The target was the DRBM domain of ribonuclease 3 from Azorhizobium caulinodans.

Target sequence: DPKTVLQEWAQARGLPPPVYRDVERSGPDHAPRFRVAVDLPGLECAEAEGGSKQTAQKAAASAFLAREGV

Starting minibinder: DQNVEVPDPEDEDDEYARQVFYLFRWLFQQIRAGVSAKRLEIFLNWIKEYVQQLRENDPEAYNKYREDIEKYIKELEKQIEEVDQ

The two are predicted to dock like this:
């Protein structure tokens, strides 16, 4: 689970737990798209989209980890 | 004797508030762990930015927990200042 991996990654570096925020909700009512960001202090956020907030959050954590070479 | 307990918000559906309270609890733990005042101030300022985003994006949840949020921020500021002593 990428959210758990990111949390452990941050903890190992003395950083706070990652926080997730809603960026945008779009798309038709029957197929909504959620855009979310994950933040850690001193690092660029990562954004992702998904068909649910949880899916988008997992995707954002994965993108963050991929960028950091994890 | 500077242990400050930060219980979770009563309403589990207030996800942003729960994240804020978890960050407060985490930062109190960093103070007890002996993290430098410089790093603690960076973390507190970052947490304040997230609190401001909560206030802007979910003012109903923010207002529900405002007194606790303000109390924890003031207590964190006090304890961080004491570390710099």
């Amino acid at each position: 689970d990428p959210k758990t991996v990111l949390q452990e990654w941050a903890q190992a570096r003395g950083l706070p737990p990652p926080v997730y925020r809603d960026v945008e909700r779009s798309g038709p009512d029957h197929a909504p798209r959620f855009r979310v960001a994950v933040d850690l202090p001193g690092l660029e956020c990562a954004e992702a989209e998904g068909g649910s907030k949880q899916t988008a959050q997992k995707a954002a954590a994965s993108a963050f980890l991929a960028r950091e070479g994890v | 004797d500077q242990n400050v307990e930060v219980p979770d918000p009563e309403d589990e559906d207030d996800e942003y508030a729960r994240q804020v309270f978890y960050l407060f609890r985490w930062l109190f733990q960093q103070i007890r762990a002996g993290v430098s005042a410089k790093r603690l101030e960076i973390f507190l300022n970052w947490i304040k930015e997230y609190v401001q985003q909560l206030r802007e994006n979910d003012p109903e949840a923010y207002n529900k927990y405002r007194e606790d949020i303000e109390k924890y921020i003031k207590e964190l500021e006090k304890q961080i200042e004491e570390v710099d002593q």

All structures and binding outcomes described here were computed predictions, not experimental measurements.

## Mutant 1

Gln19Phe, Trp26Leu, Trp46Ser and Gln53Trp together ranked far lower than the starting design, which served as the first template. Binder Gln19 had hydrogen-bonded to the backbone of target Tyr20, which a phenylalanine side chain cannot do. Binder Trp26 and Trp46 had covered a nonpolar patch around target Pro16, while Gln53 only grazed target Arg21. The mutant could not be placed reliably on the target, plausibly because it gave up both the bond and much of that cover.

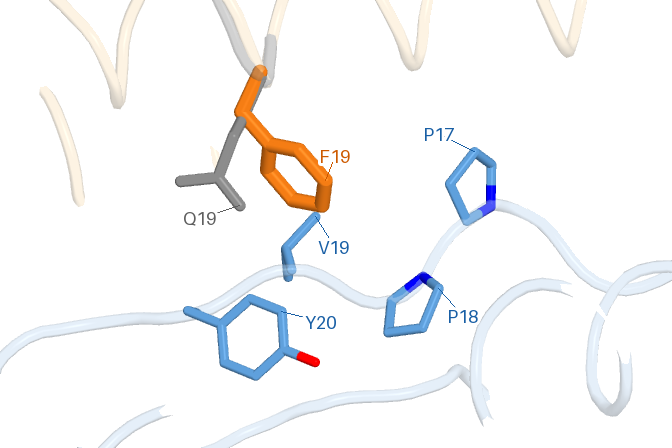
Gln19Phe laid onto the template's pose near target Val19 and Tyr20, with the old side chain gray, the new one orange and target residues blue. Each close-up shows one of several predicted models, with close polar atoms joined by dashes; the discussion ignores those that don't recur across predictions.

## Mutant 2

Tyr16Phe with Trp46Ser was predicted to weaken binding greatly. No dependable complex emerged. Binder Tyr16 had hydrogen-bonded to target Asp22, and Trp46, on the binder's second helix, had spanned target Pro16, Val19, Asp39, Leu40 and Pro41. Phenylalanine lacks the hydroxyl and serine is too small to fill that space, so either loss could have mattered.

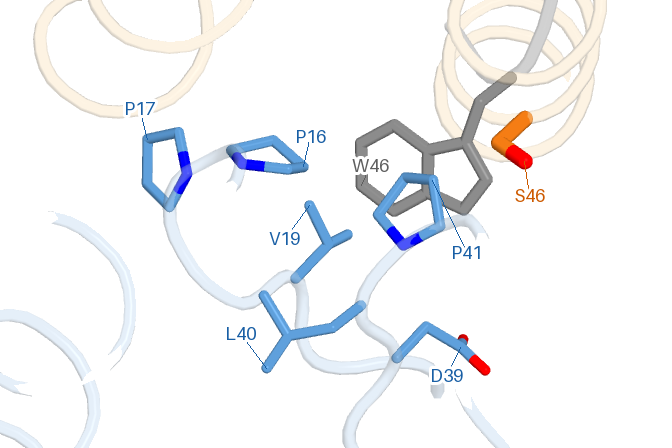
Trp46Ser among target Pro16, Val19, Leu40 and Pro41.

## Mutant 3

Computed binding went down sharply with Tyr16Phe and Trp26Lys. From the first helix, binder Trp26 had rested on the target loop of Leu15, Pro16 and Pro17. Proline rings pair well with flat aromatic faces, so a flexible, charged lysine was probably a poor replacement. However, the binding geometry was uncertain, and the binder had also lost its Tyr16 hydroxyl.

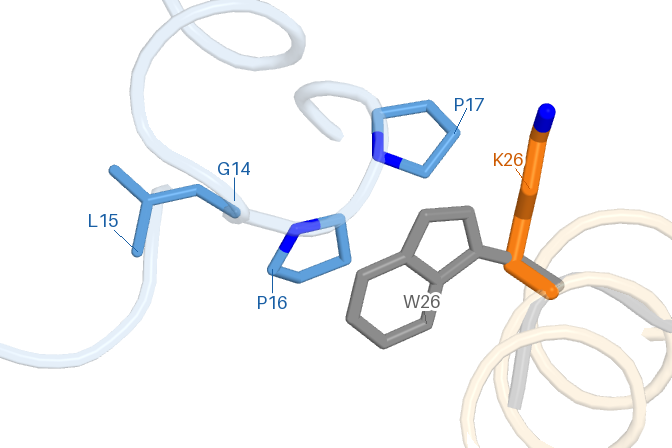
Trp26Lys laid onto the template's pose beside target Leu15, Pro16 and Pro17.

## Mutant 4

Ile42Trp and Phe43Val produced a far better predicted binder, which became the template. On the binder's second helix, Ile42 had made no lasting contact, whereas Trp42 reached target Pro41. Binder Phe43 had lain against target Pro16 and Pro41, but valine only brushed Pro16. Binder Tyr16 also lost its bond to the backbone of target Asp22. The new pairing of indole and proline was the likeliest source of the gain, although neither substitution was tried alone.

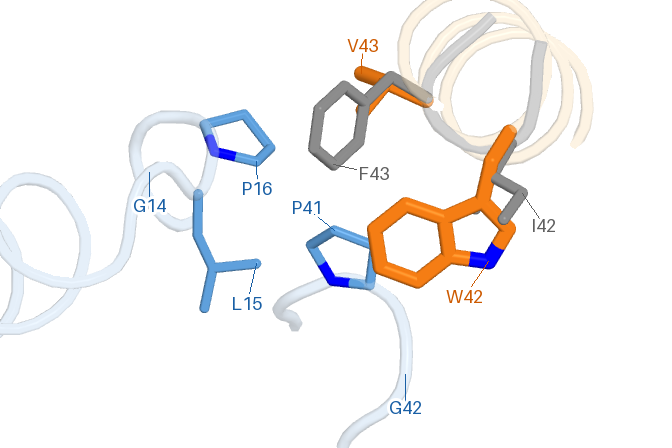
Ile42Trp and Phe43Val near target Pro16, Pro41 and Gly42.

## Mutant 5

The combination of Tyr16Trp, Gln19Leu, Trp42Tyr and Trp46Tyr ranked far lower. Its position on the target was unresolved. Leucine could not keep the bond from binder Gln19 to the target Tyr20 backbone, and the smaller rings at binder positions 42 and 46 may have covered target Pro41 less fully.

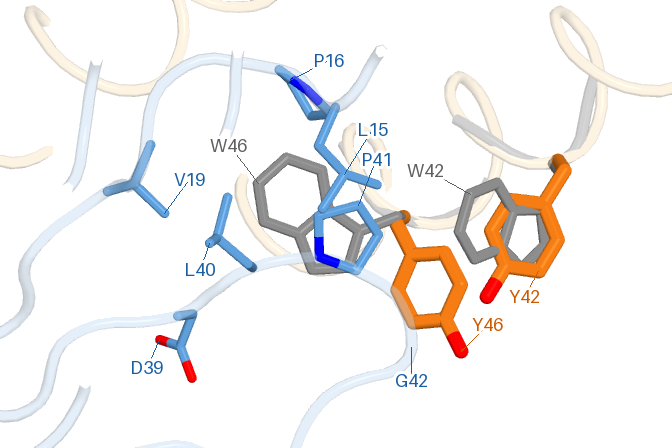
Trp42Tyr and Trp46Tyr laid onto the template's pose around target Pro16, Val19 and Pro41.

## Mutant 6

Leu23Arg plus Trp42Leu gave a much poorer predicted binder. In the template, Leu23 had touched target Val19 and Trp42 had touched target Pro41. Placing a charge against valine while removing the ring from proline could explain the decline, though there was no trustworthy structure to confirm it.

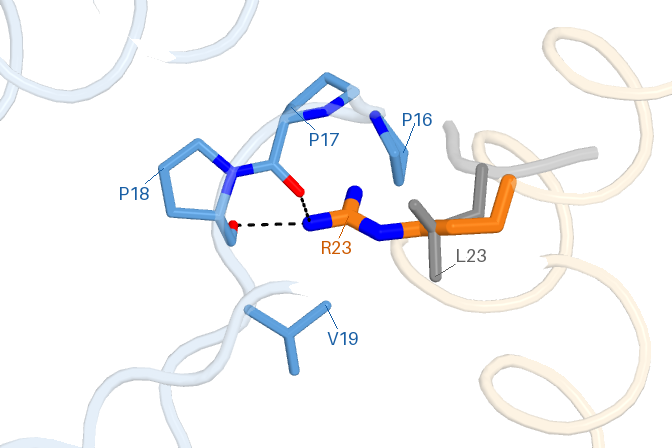
Leu23Arg beside target Pro16, Pro17, Pro18 and Val19.

## Mutant 7

With Tyr16Phe, Leu23Phe, Arg39Glu and Trp42Tyr, computed binding fell steeply. Binder Arg39 had hydrogen-bonded to the backbone of target Gly14, and Tyr16 to target Asp22. Neither replacement could donate such a bond, and the side chains facing target Val19 and Pro41 changed shape as well. The complex was too uncertain to separate these effects.

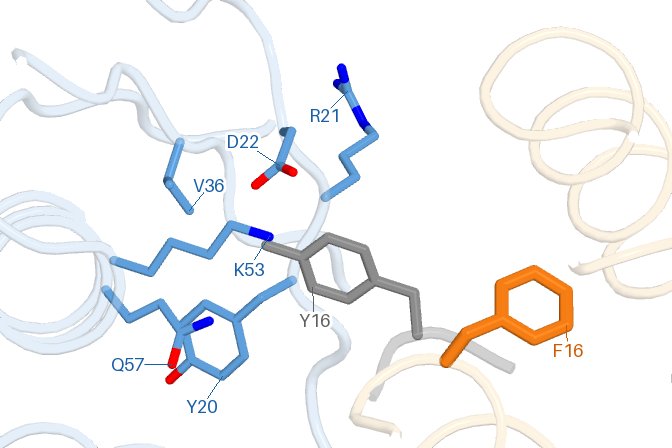
Tyr16Phe laid onto the template's pose near target Tyr20, Arg21 and Asp22.

## Mutant 8

Tyr16Met and Gln19Met were predicted to weaken binding severely. Binder Met16 only skimmed target Tyr20 and Arg21, where tyrosine had packed along the strand and bonded to Asp22. Binder Met19 still met target Val19 but lost the bond to the Tyr20 backbone. New contacts formed from binder Tyr22 and Leu23 to target Pro17, and from binder Asn57 to the target Asp22 backbone, but apparently did not compensate.

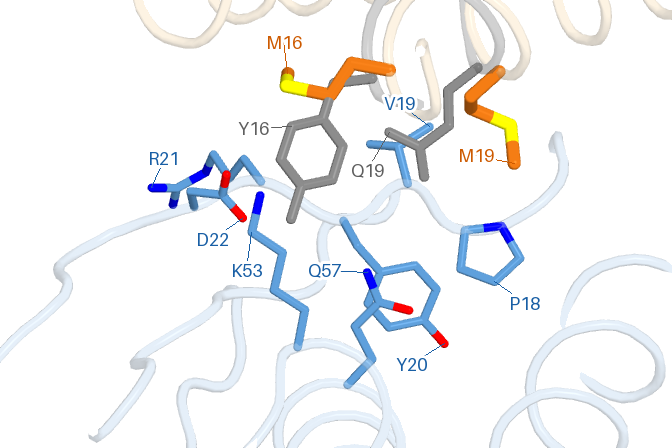
Tyr16Met and Gln19Met along target Val19 through Asp22.

## Mutant 9

The mutant carrying Leu23Glu and Arg39His ranked far below the template. It had no well-defined binding mode. A carboxylate against target Val19 would be costly to strip of water, and histidine may have been too short to reach the backbone of target Gly14.

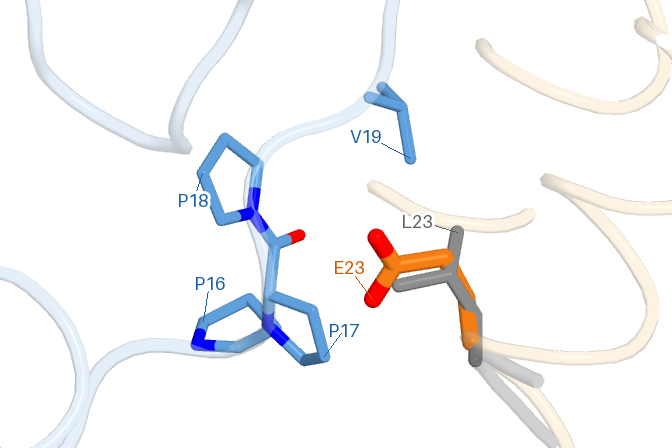
Leu23Glu laid onto the template's pose near target Pro17 and Val19.

## Mutant 10

Glu15Gly and Tyr50Asn left computed binding about the same and were not kept. Binder Gly15 gave up a hydrogen bond to target Gln57, while Asn50 stayed against target Val19 without tyrosine's bond to the target Tyr20 backbone. Both bonds therefore seemed dispensable.

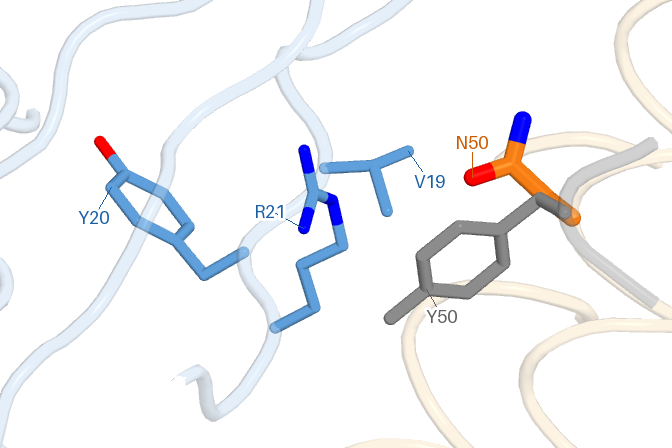
Tyr50Asn beside target Val19, Tyr20 and Arg21.

## Mutant 11

Tyr16Gln together with Gln53Trp was predicted to strengthen binding, and this mutant became the template. Binder Gln16 traded the ring's broad packing for hydrogen bonds to the backbone of target Tyr20 and Asp22. Binder Trp53 lay across target Arg21 and Asp22, a stretch that glutamine had scarcely reached. Elsewhere, binder Trp26 gained contact with target Gly14, and binder Tyr50 exchanged its backbone bond for contact with target Arg21. Either substitution could have improved the fit to the strand.

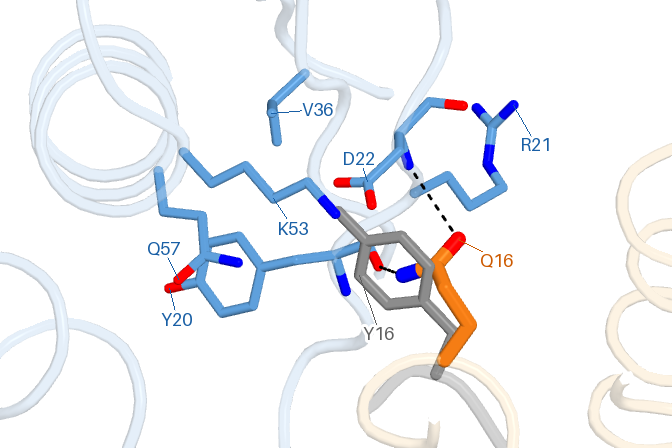
Tyr16Gln beside target Tyr20, Arg21 and Asp22.

## Mutant 12

Val43Phe and Tyr50Arg ranked about level with the template, which was retained. Binder Phe43 regained target Pro16 and Pro41, Arg50 formed a salt bridge with target Asp39, and Leu23 reached target Pro16. These gains may have been offset as binder Trp26 and Arg39 lost target Gly14, and binder Trp42 lost target Leu15.

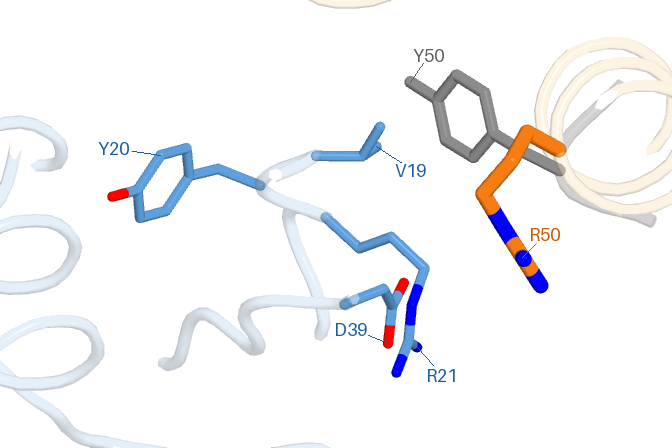
Tyr50Arg near target Val19, Arg21 and Asp39.

## Mutant 13

A far poorer predicted binder resulted from Trp26Lys, Arg39Met, Trp42Glu and Trp53Gln. These binder tryptophans had covered the target's Pro16 loop, Pro41 loop and strand at Arg21, and each gave way to a flexible polar side chain. Methionine also could not bond to target Gly14. No credible complex was found, consistent with a widespread loss of packing.

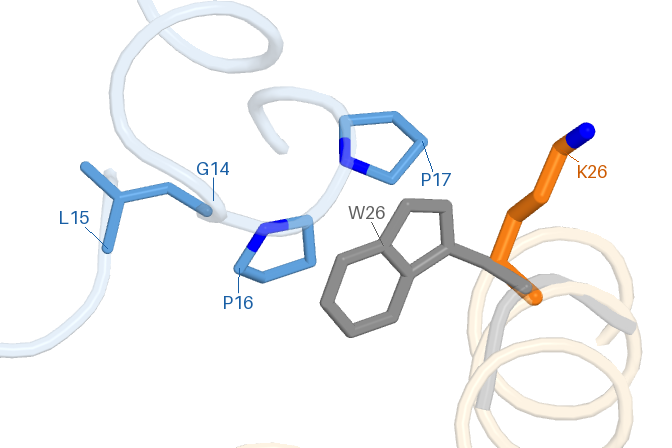
Trp26Lys laid onto the template's pose along target Gly14 through Pro17.

## Mutant 14

Trp26Ile, Arg39His, Trp46Leu and Trp53Tyr sent computed binding far down. Binder positions 26 and 46 stayed nonpolar, yet the mutant had no reliable placement. This suggested that the surface around target Pro16 needed broad rings as well as hydrophobicity, although the other substitutions may have contributed.

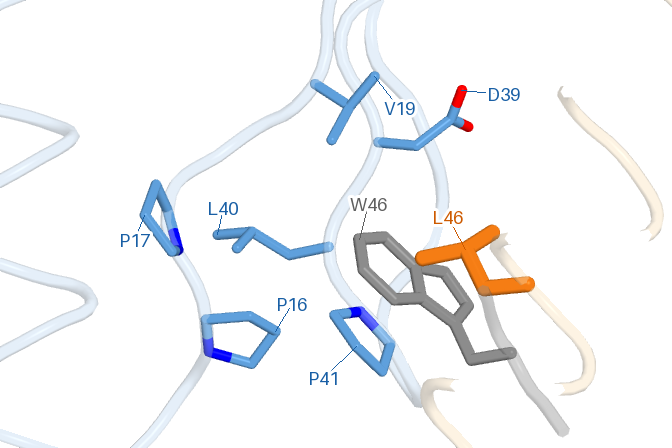
Trp46Leu laid onto the template's pose among target Pro16, Val19 and Pro41.

## Mutant 15

Asp8Ile, Gln16Tyr, Val43Phe and Tyr50Arg ranked higher, and all were carried into the template. Binder Tyr16 packed along target Val19, Tyr20 and Arg21 in place of glutamine's backbone bonds. Binder Phe43 covered target Pro16 and Pro41, and Arg50 touched target Val19 without forming the salt bridge. The bonds from binder Glu15 to target Gln57 and from binder Arg39 to target Gly14 disappeared.

Because Val43Phe and Tyr50Arg had been neutral as a pair, the gain seemed to require Gln16Tyr, Asp8Ile or both. Position 8, in a binder loop, made no persistent contact before or after, so contacts could not explain any part it played.

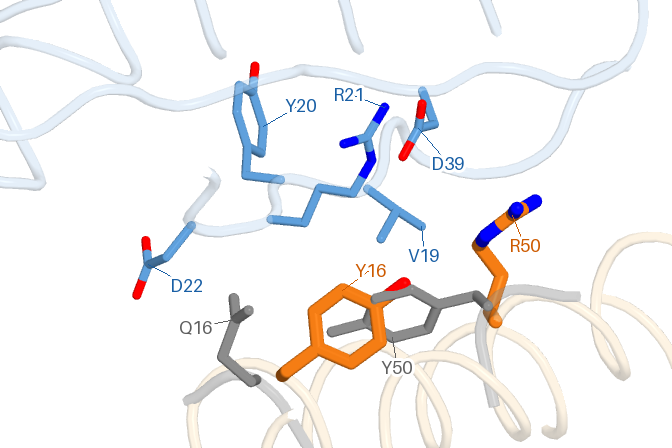
Gln16Tyr and Tyr50Arg near target Val19, Tyr20, Arg21 and Asp39.

## Mutant 16

Glu15Pro, Gln19Lys, Phe43Gln and Arg50Glu were predicted to weaken binding greatly. The bound arrangement was uncertain. Binder Glu15 had been only lightly engaged, but proline could have distorted the first helix. The other substitutions probably disturbed the bond to target Tyr20, uncovered target Pro16 and Pro41, and brought a like charge near target Asp39.

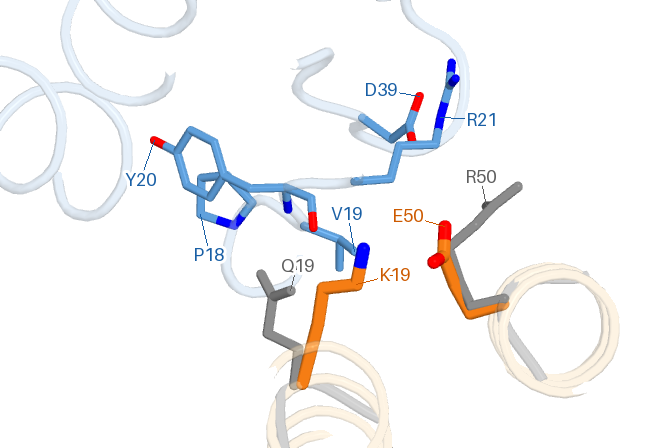
Gln19Lys and Arg50Glu laid onto the template's pose near target Val19, Tyr20 and Asp39.

## The design and its interface

Mutant 15 was the best design overall and ranked far higher than the start, from which it differed by Asp8Ile, Ile42Trp, Tyr50Arg and Gln53Trp. Its interface was predicted with confidence.

Final sequence: DQNVEVPIPEDEDDEYARQVFYLFRWLFQQIRAGVSAKRLEWFLNWIKERVQWLRENDPEAYNKYREDIEKYIKELEKQIEEVDQ

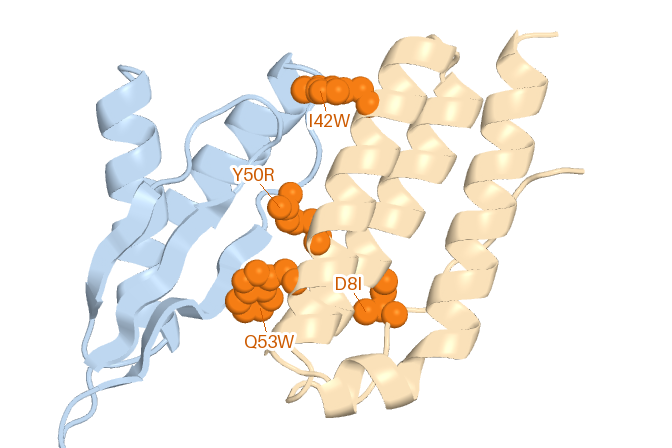
The whole final complex, with the target pale blue, the binder pale orange and the side chains that differ from the start shown as orange spheres.

The predictions favored broad aromatic side chains over the target's proline-containing loops: binder Trp26 on target Leu15 through Pro17, Trp42 on target Pro41 and Gly42, and Trp46 between target Pro16, Val19 and Pro41. Along the target strand, they favored binder Gln19 bonded to the Tyr20 backbone, a nonpolar Leu23 against target Val19, and Trp53 on target Arg21. Binder position 16 accommodated tyrosine or glutamine, both capable of hydrogen bonding. Position 43 accepted phenylalanine or valine, and position 50 accepted tyrosine, asparagine or arginine.

The predictions argued against shrinking the binder's tryptophans, putting charges against the target's prolines or at binder position 23, and replacing the amide of binder Gln19. Because the substitutions always came in groups, each preference for a single position remained an inference.